Tuning a minibinder against a DUF2087 protein

The target is a DUF2087 domain-containing protein from Priestia, and the sequence used here may be a single domain of it.

Target sequence: MYIDKYQISEEEIKKVLNIYFKEERLIQIPKKEKKRVIILLYISRKFQKNTYYTEKEVNEILKDVFEDFVMIRRYLIDYKFLNRNKEGTKYRVVNI

Starting binder, a helical minibinder of 87 residues: MSAKEEYKKTDREFYELVMQFEDYESELAEEAAQIGYGVIFNAWKAVKKGEKTGRLDEGFEEAVKILKEAAKELKKVLAEVKAAAAQ

The site lies mostly between target residues K15 and K35, where a helix runs into a loop and on into another helix. It mixes hydrophobic side chains, such as I19, Y20 and I27, with a good supply of lysines.

All structures and binding outcomes here are computed predictions, with no measurements behind them. Each trial makes a mutation in the best design so far, called the reference, and is compared with it.

Trial 1 makes F41D in the binder's second helix, and is predicted to diminish binding. An aromatic ring gives way to a small acid, but neither the start nor the variant can be placed reliably on the target, so contacts cannot explain the result.

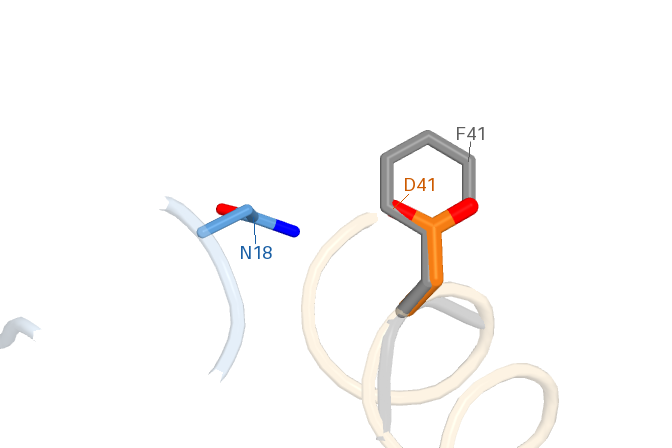
F41D near target N18, with the old binder laid onto the new pose; the old side chain is gray, the new one orange and target residues blue. In every panel, a dashed line is a polar contact in that particular model; the discussion ignores those that don't recur across predictions.

Trial 2, E22Y in the first helix, also diminishes predicted binding. This time an acid becomes an aromatic residue, again with no trustworthy pose before or after. The start remains the reference.

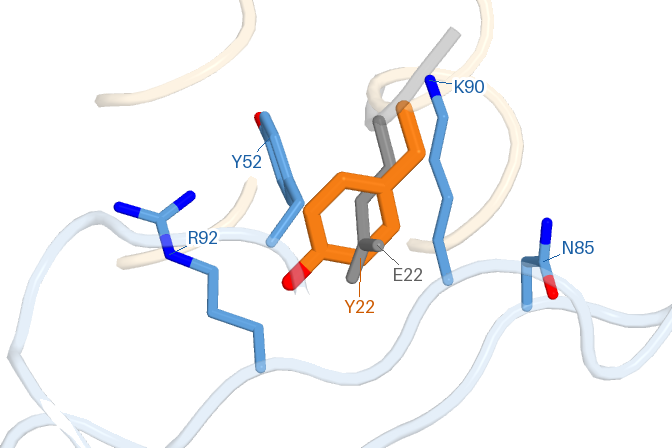
E22Y with target Y52, N85, K90 and R92, the old binder laid onto the new pose.

In trial 3, Q34R in the second helix is predicted to boost binding greatly. The binder now takes up a defined position, with its R34 lying against target N18 and I19. The arginine sits near the target's equally positive K22, so attraction to that neighbor is not the reason. More likely, its long hydrocarbon stem suits the surface of the target helix. Q34R is carried forward.

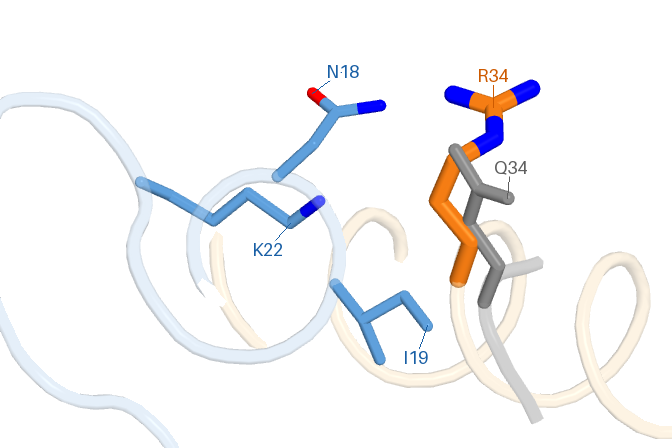
Q34R with target N18, I19 and K22.

Trial 4 introduces Y37K, a turn further along, and predicted binding is sharply diminished. The tyrosine nestles among target I19, Y20, I27 and Q28, whereas the lysine variant has no dependable pose. A broad ring probably covers this largely hydrophobic patch in a way that a flexible, charged chain cannot.

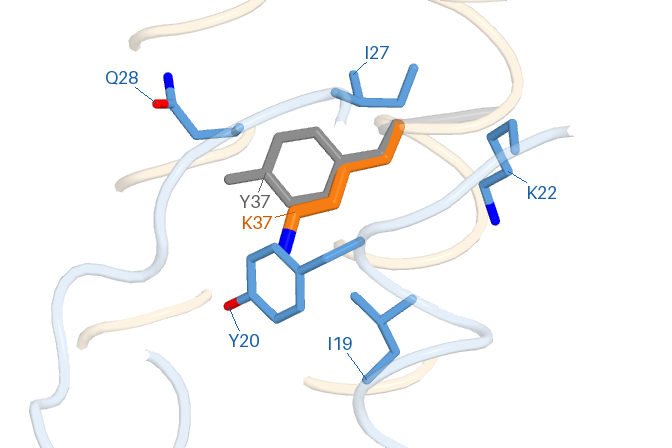
Y37K laid onto the earlier design's pose, with target I19, Y20, K22, I27 and Q28.

With E22K, trial 5 is predicted to diminish binding severely. In the reference, the glutamate rests against target Y20 and K31, hydrogen bonding to Y20 and to the backbone of K31. With lysine, the binder's placement becomes uncertain. Lysine cannot accept such hydrogen bonds, and its charge is likely unwelcome beside a lysine-rich loop.

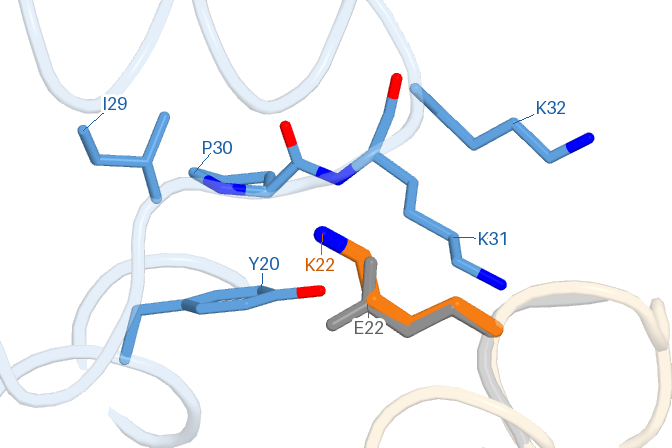
E22K laid onto the earlier design's pose, with target Y20, I29, P30, K31 and K32.

Trial 6 makes A71G in the third helix, which greatly diminishes predicted binding. Neither residue keeps any steady contact with the target, yet the first helix loses packing: binder Y15 against target I27, binder M19 against target Q28, and binder E22 against target Y20. Glycine is a poor helix former, so it may loosen the fold that holds those residues in place.

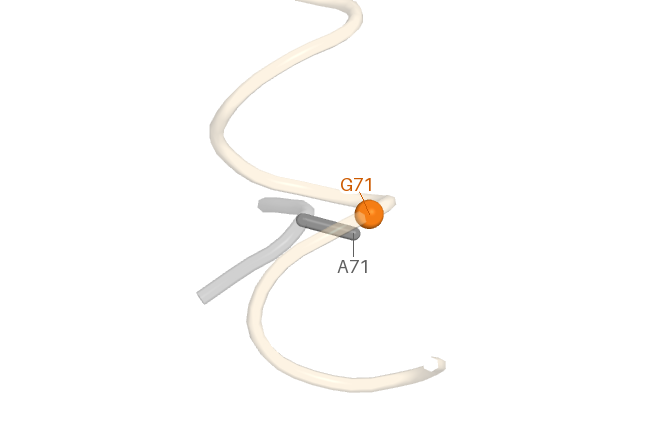
A71G, with no target residue near enough to be drawn.

E30D, the second-helix mutation of trial 7, is predicted to boost binding. The glutamate only grazes target I19 and K35, while the aspartate packs against target K15 and I19 and forms a salt bridge with K15. Binder R34 also loses its close approach to target K22 in this model. The shorter acid seems to fit more snugly against the target helix, and E30D joins Q34R in the reference.

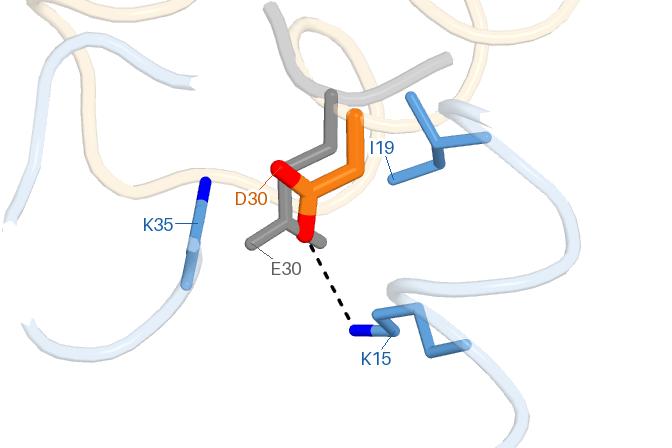
E30D with target K15, I19 and K35.

Trial 8 brings Y15R to the first helix, with a boost in predicted binding. Both residues hydrogen bond to the backbone of target I27, but arginine trades the ring's packing on target I27 and Q28 for a hydrogen bond to Q28. Nearby, binder E22 stops packing on target Y20 and gains contact with target P30, along with backbone-mediated hydrogen bonds to target K32. A salt bridge from binder K45 to target E23 disappears. The benefit may come from the first helix settling differently along the loop. Y15R is kept.

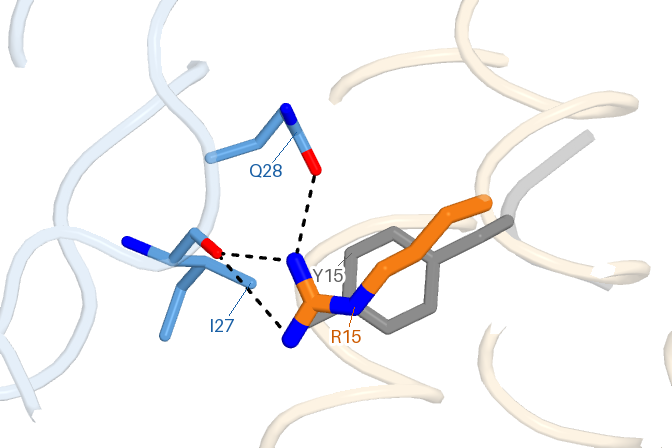
Y15R with target I27 and Q28.

In trial 9, G38Q in the second helix leaves predicted binding about the same. Glutamine leans on target K22, which the glycine hardly reaches, but the added contact brings no clear benefit. The reference keeps its glycine.

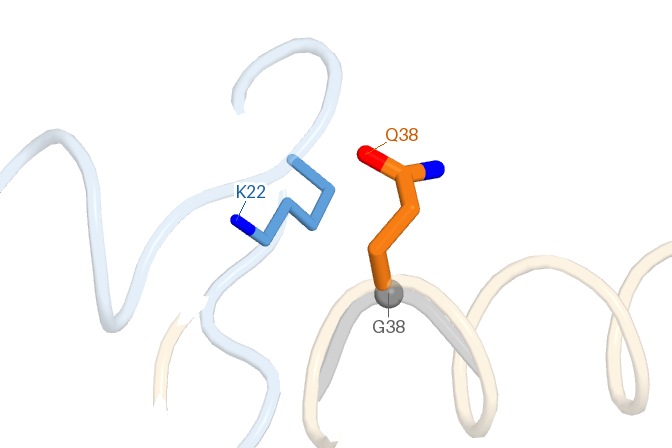
G38Q with target K22.

Trial 10 tests R34K, and predicted binding holds steady. Like arginine, lysine packs against target N18 and I19 and hydrogen bonds through its backbone to target K22. Binder E27 also gains a salt bridge with target K15. Either long, basic side chain appears to serve here, and arginine stays.

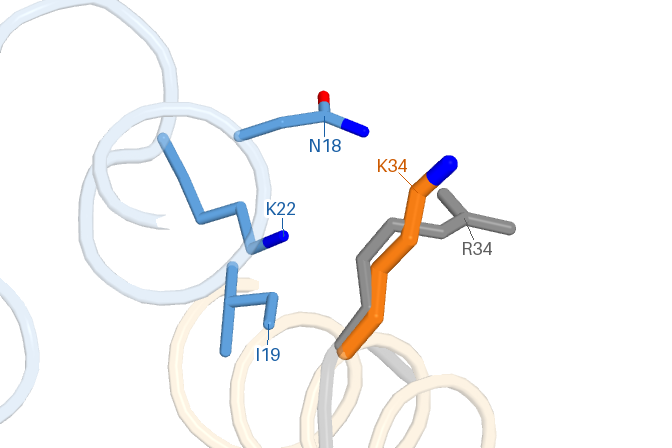
R34K with target N18, I19 and K22.

Q20M, in the first helix, makes little difference to predicted binding in trial 11. The glutamine just brushes target K31, and methionine has no lasting contact, as expected for a peripheral position. Binder R34 loses both its backbone hydrogen bond to target K22 and its like-charge approach to it, changes that may offset each other. The mutation is not kept.

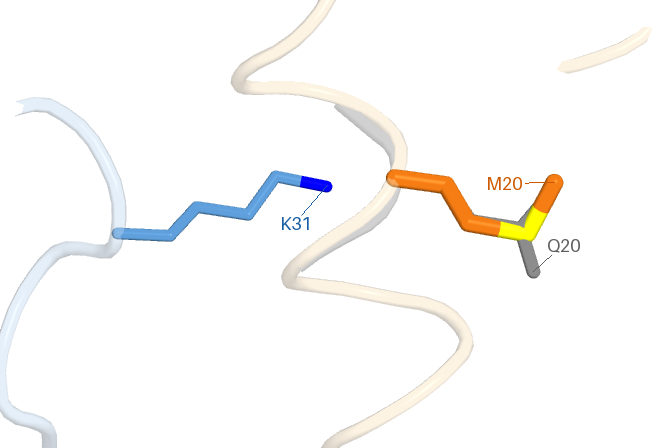
Q20M with target K31.

Trial 12, E22V, is predicted to diminish binding by a wide margin. The glutamate now lies against target P30, K31, K32 and K35. It hydrogen bonds to target Y20 and the backbone of K31 and K32, and forms a salt bridge with K35. Valine only skims target Y20 and K32. Binder M19 also loses its backbone hydrogen bond to target K31, and binder D30 its packing on target I19. A short, nonpolar side chain apparently cannot anchor this polar site.

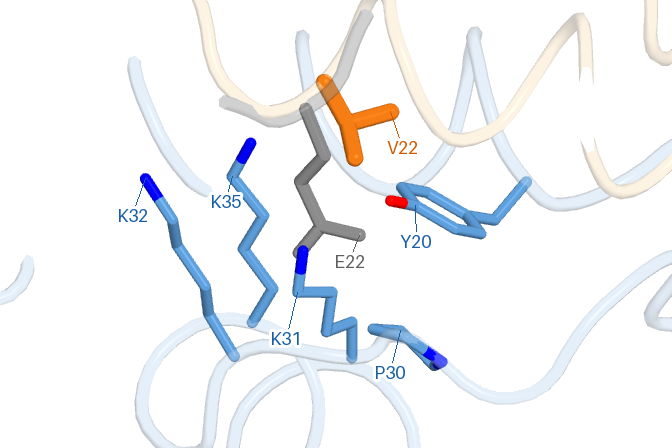
E22V with target Y20, P30, K31, K32 and K35.

Trial 13 makes R15V, with essentially no change in predicted binding. Valine gives up the hydrogen bonds to target Q28 and the I27 backbone and simply rests against Q28, while binder R34 is no longer close to the charge of target K22. Those hydrogen bonds therefore look replaceable, although the reference retains arginine.

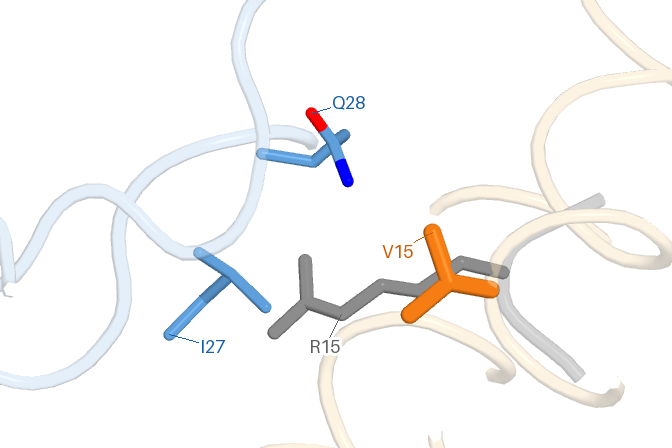
R15V with target I27 and Q28.

After W44G in the second helix, trial 14 comes out level with the reference in predicted binding. The tryptophan's packing against target R25 is gone, and glycine offers nothing in its place. Elsewhere, binder E27 gains a salt bridge with target K15, and binder K48 comes near the like charge of target R25. The ring's contact seems to matter little, but the mutation is not carried forward.

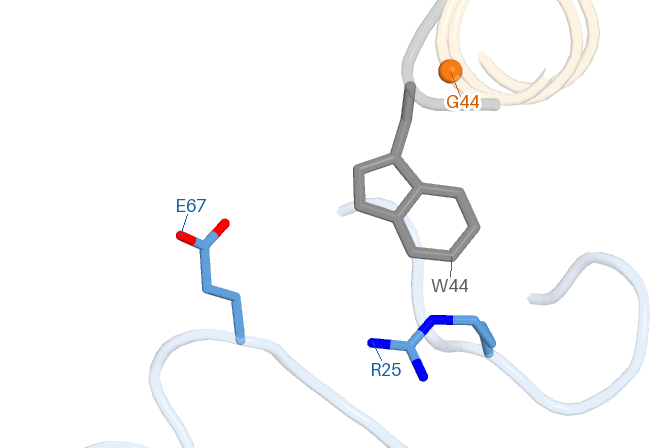
W44G with target R25 and E67.

In trial 15, R15I is predicted neither to boost nor to diminish binding appreciably. Isoleucine behaves like valine, packing against target Q28 while binder R34 is eased away from target K22. Since arginine, valine and isoleucine fare alike, the gain in trial 8 may owe more to removing the bulky tyrosine ring than to adding a charge. The reference is unchanged.

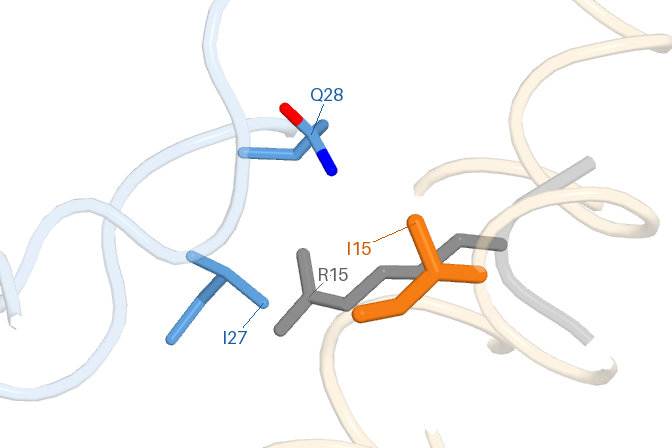
R15I with target I27 and Q28.

Trial 16 makes E22F and strongly diminishes predicted binding. The variant has no reliable pose, and phenylalanine has no means of reproducing the glutamate's side-chain hydrogen bonds or its salt bridge to target K35. Together with the tyrosine, lysine and valine variants, this suggests that the position depends on its carboxylate and that bulk is no substitute.

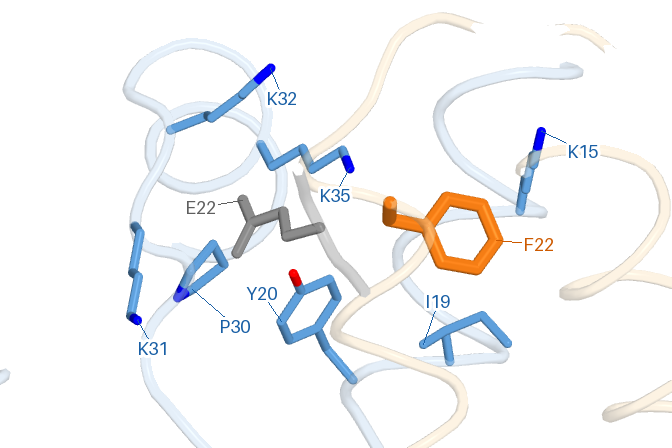
E22F laid onto the earlier design's pose, with target K15, I19, Y20, P30, K31, K32 and K35.

The best design is the reference from trial 8, Y15R+E30D+Q34R. It is predicted to bind far better than the start, and its interface is modelled with confidence.

Final sequence: MSAKEEYKKTDREFRELVMQFEDYESELADEAARIGYGVIFNAWKAVKKGEKTGRLDEGFEEAVKILKEAAKELKKVLAEVKAAAAQ

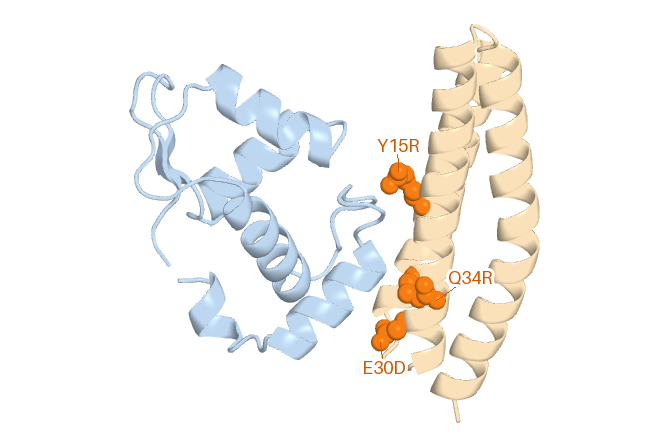
The whole final complex, with the target pale blue, the binder pale orange and side chains that differ from the start as orange spheres.

Against this target, the predictions favor a polar anchor beside an aromatic one. Glutamate at binder position 22 engages target Y20, the backbone of K31 and K32, and the charge of K35, and every replacement tried fares worse. Tyrosine at binder position 37 covers the patch formed by target I19, Y20, I27 and Q28. Binder M19, I40 and F41 extend the packing along the target loop, and binder D23 pairs with target K31. Of these supporting residues only F41 is tested, and only before the binder has a defined pose.

Along the target helix, the predictions prefer a long, basic side chain at binder position 34, either arginine or lysine, and aspartate over glutamate at position 30. That aspartate keeps its packing on target I19 in the final model, though not its salt bridge to K15. Binder position 15 accepts arginine, valine or isoleucine and does less well with tyrosine, while positions 20, 38 and 44 tolerate the mutations tried. The changes to avoid are removing the acid at binder position 22, putting a charge in place of the rings at 37 or 41, and introducing glycine at 71, which is predicted to diminish binding even though it lies away from the target.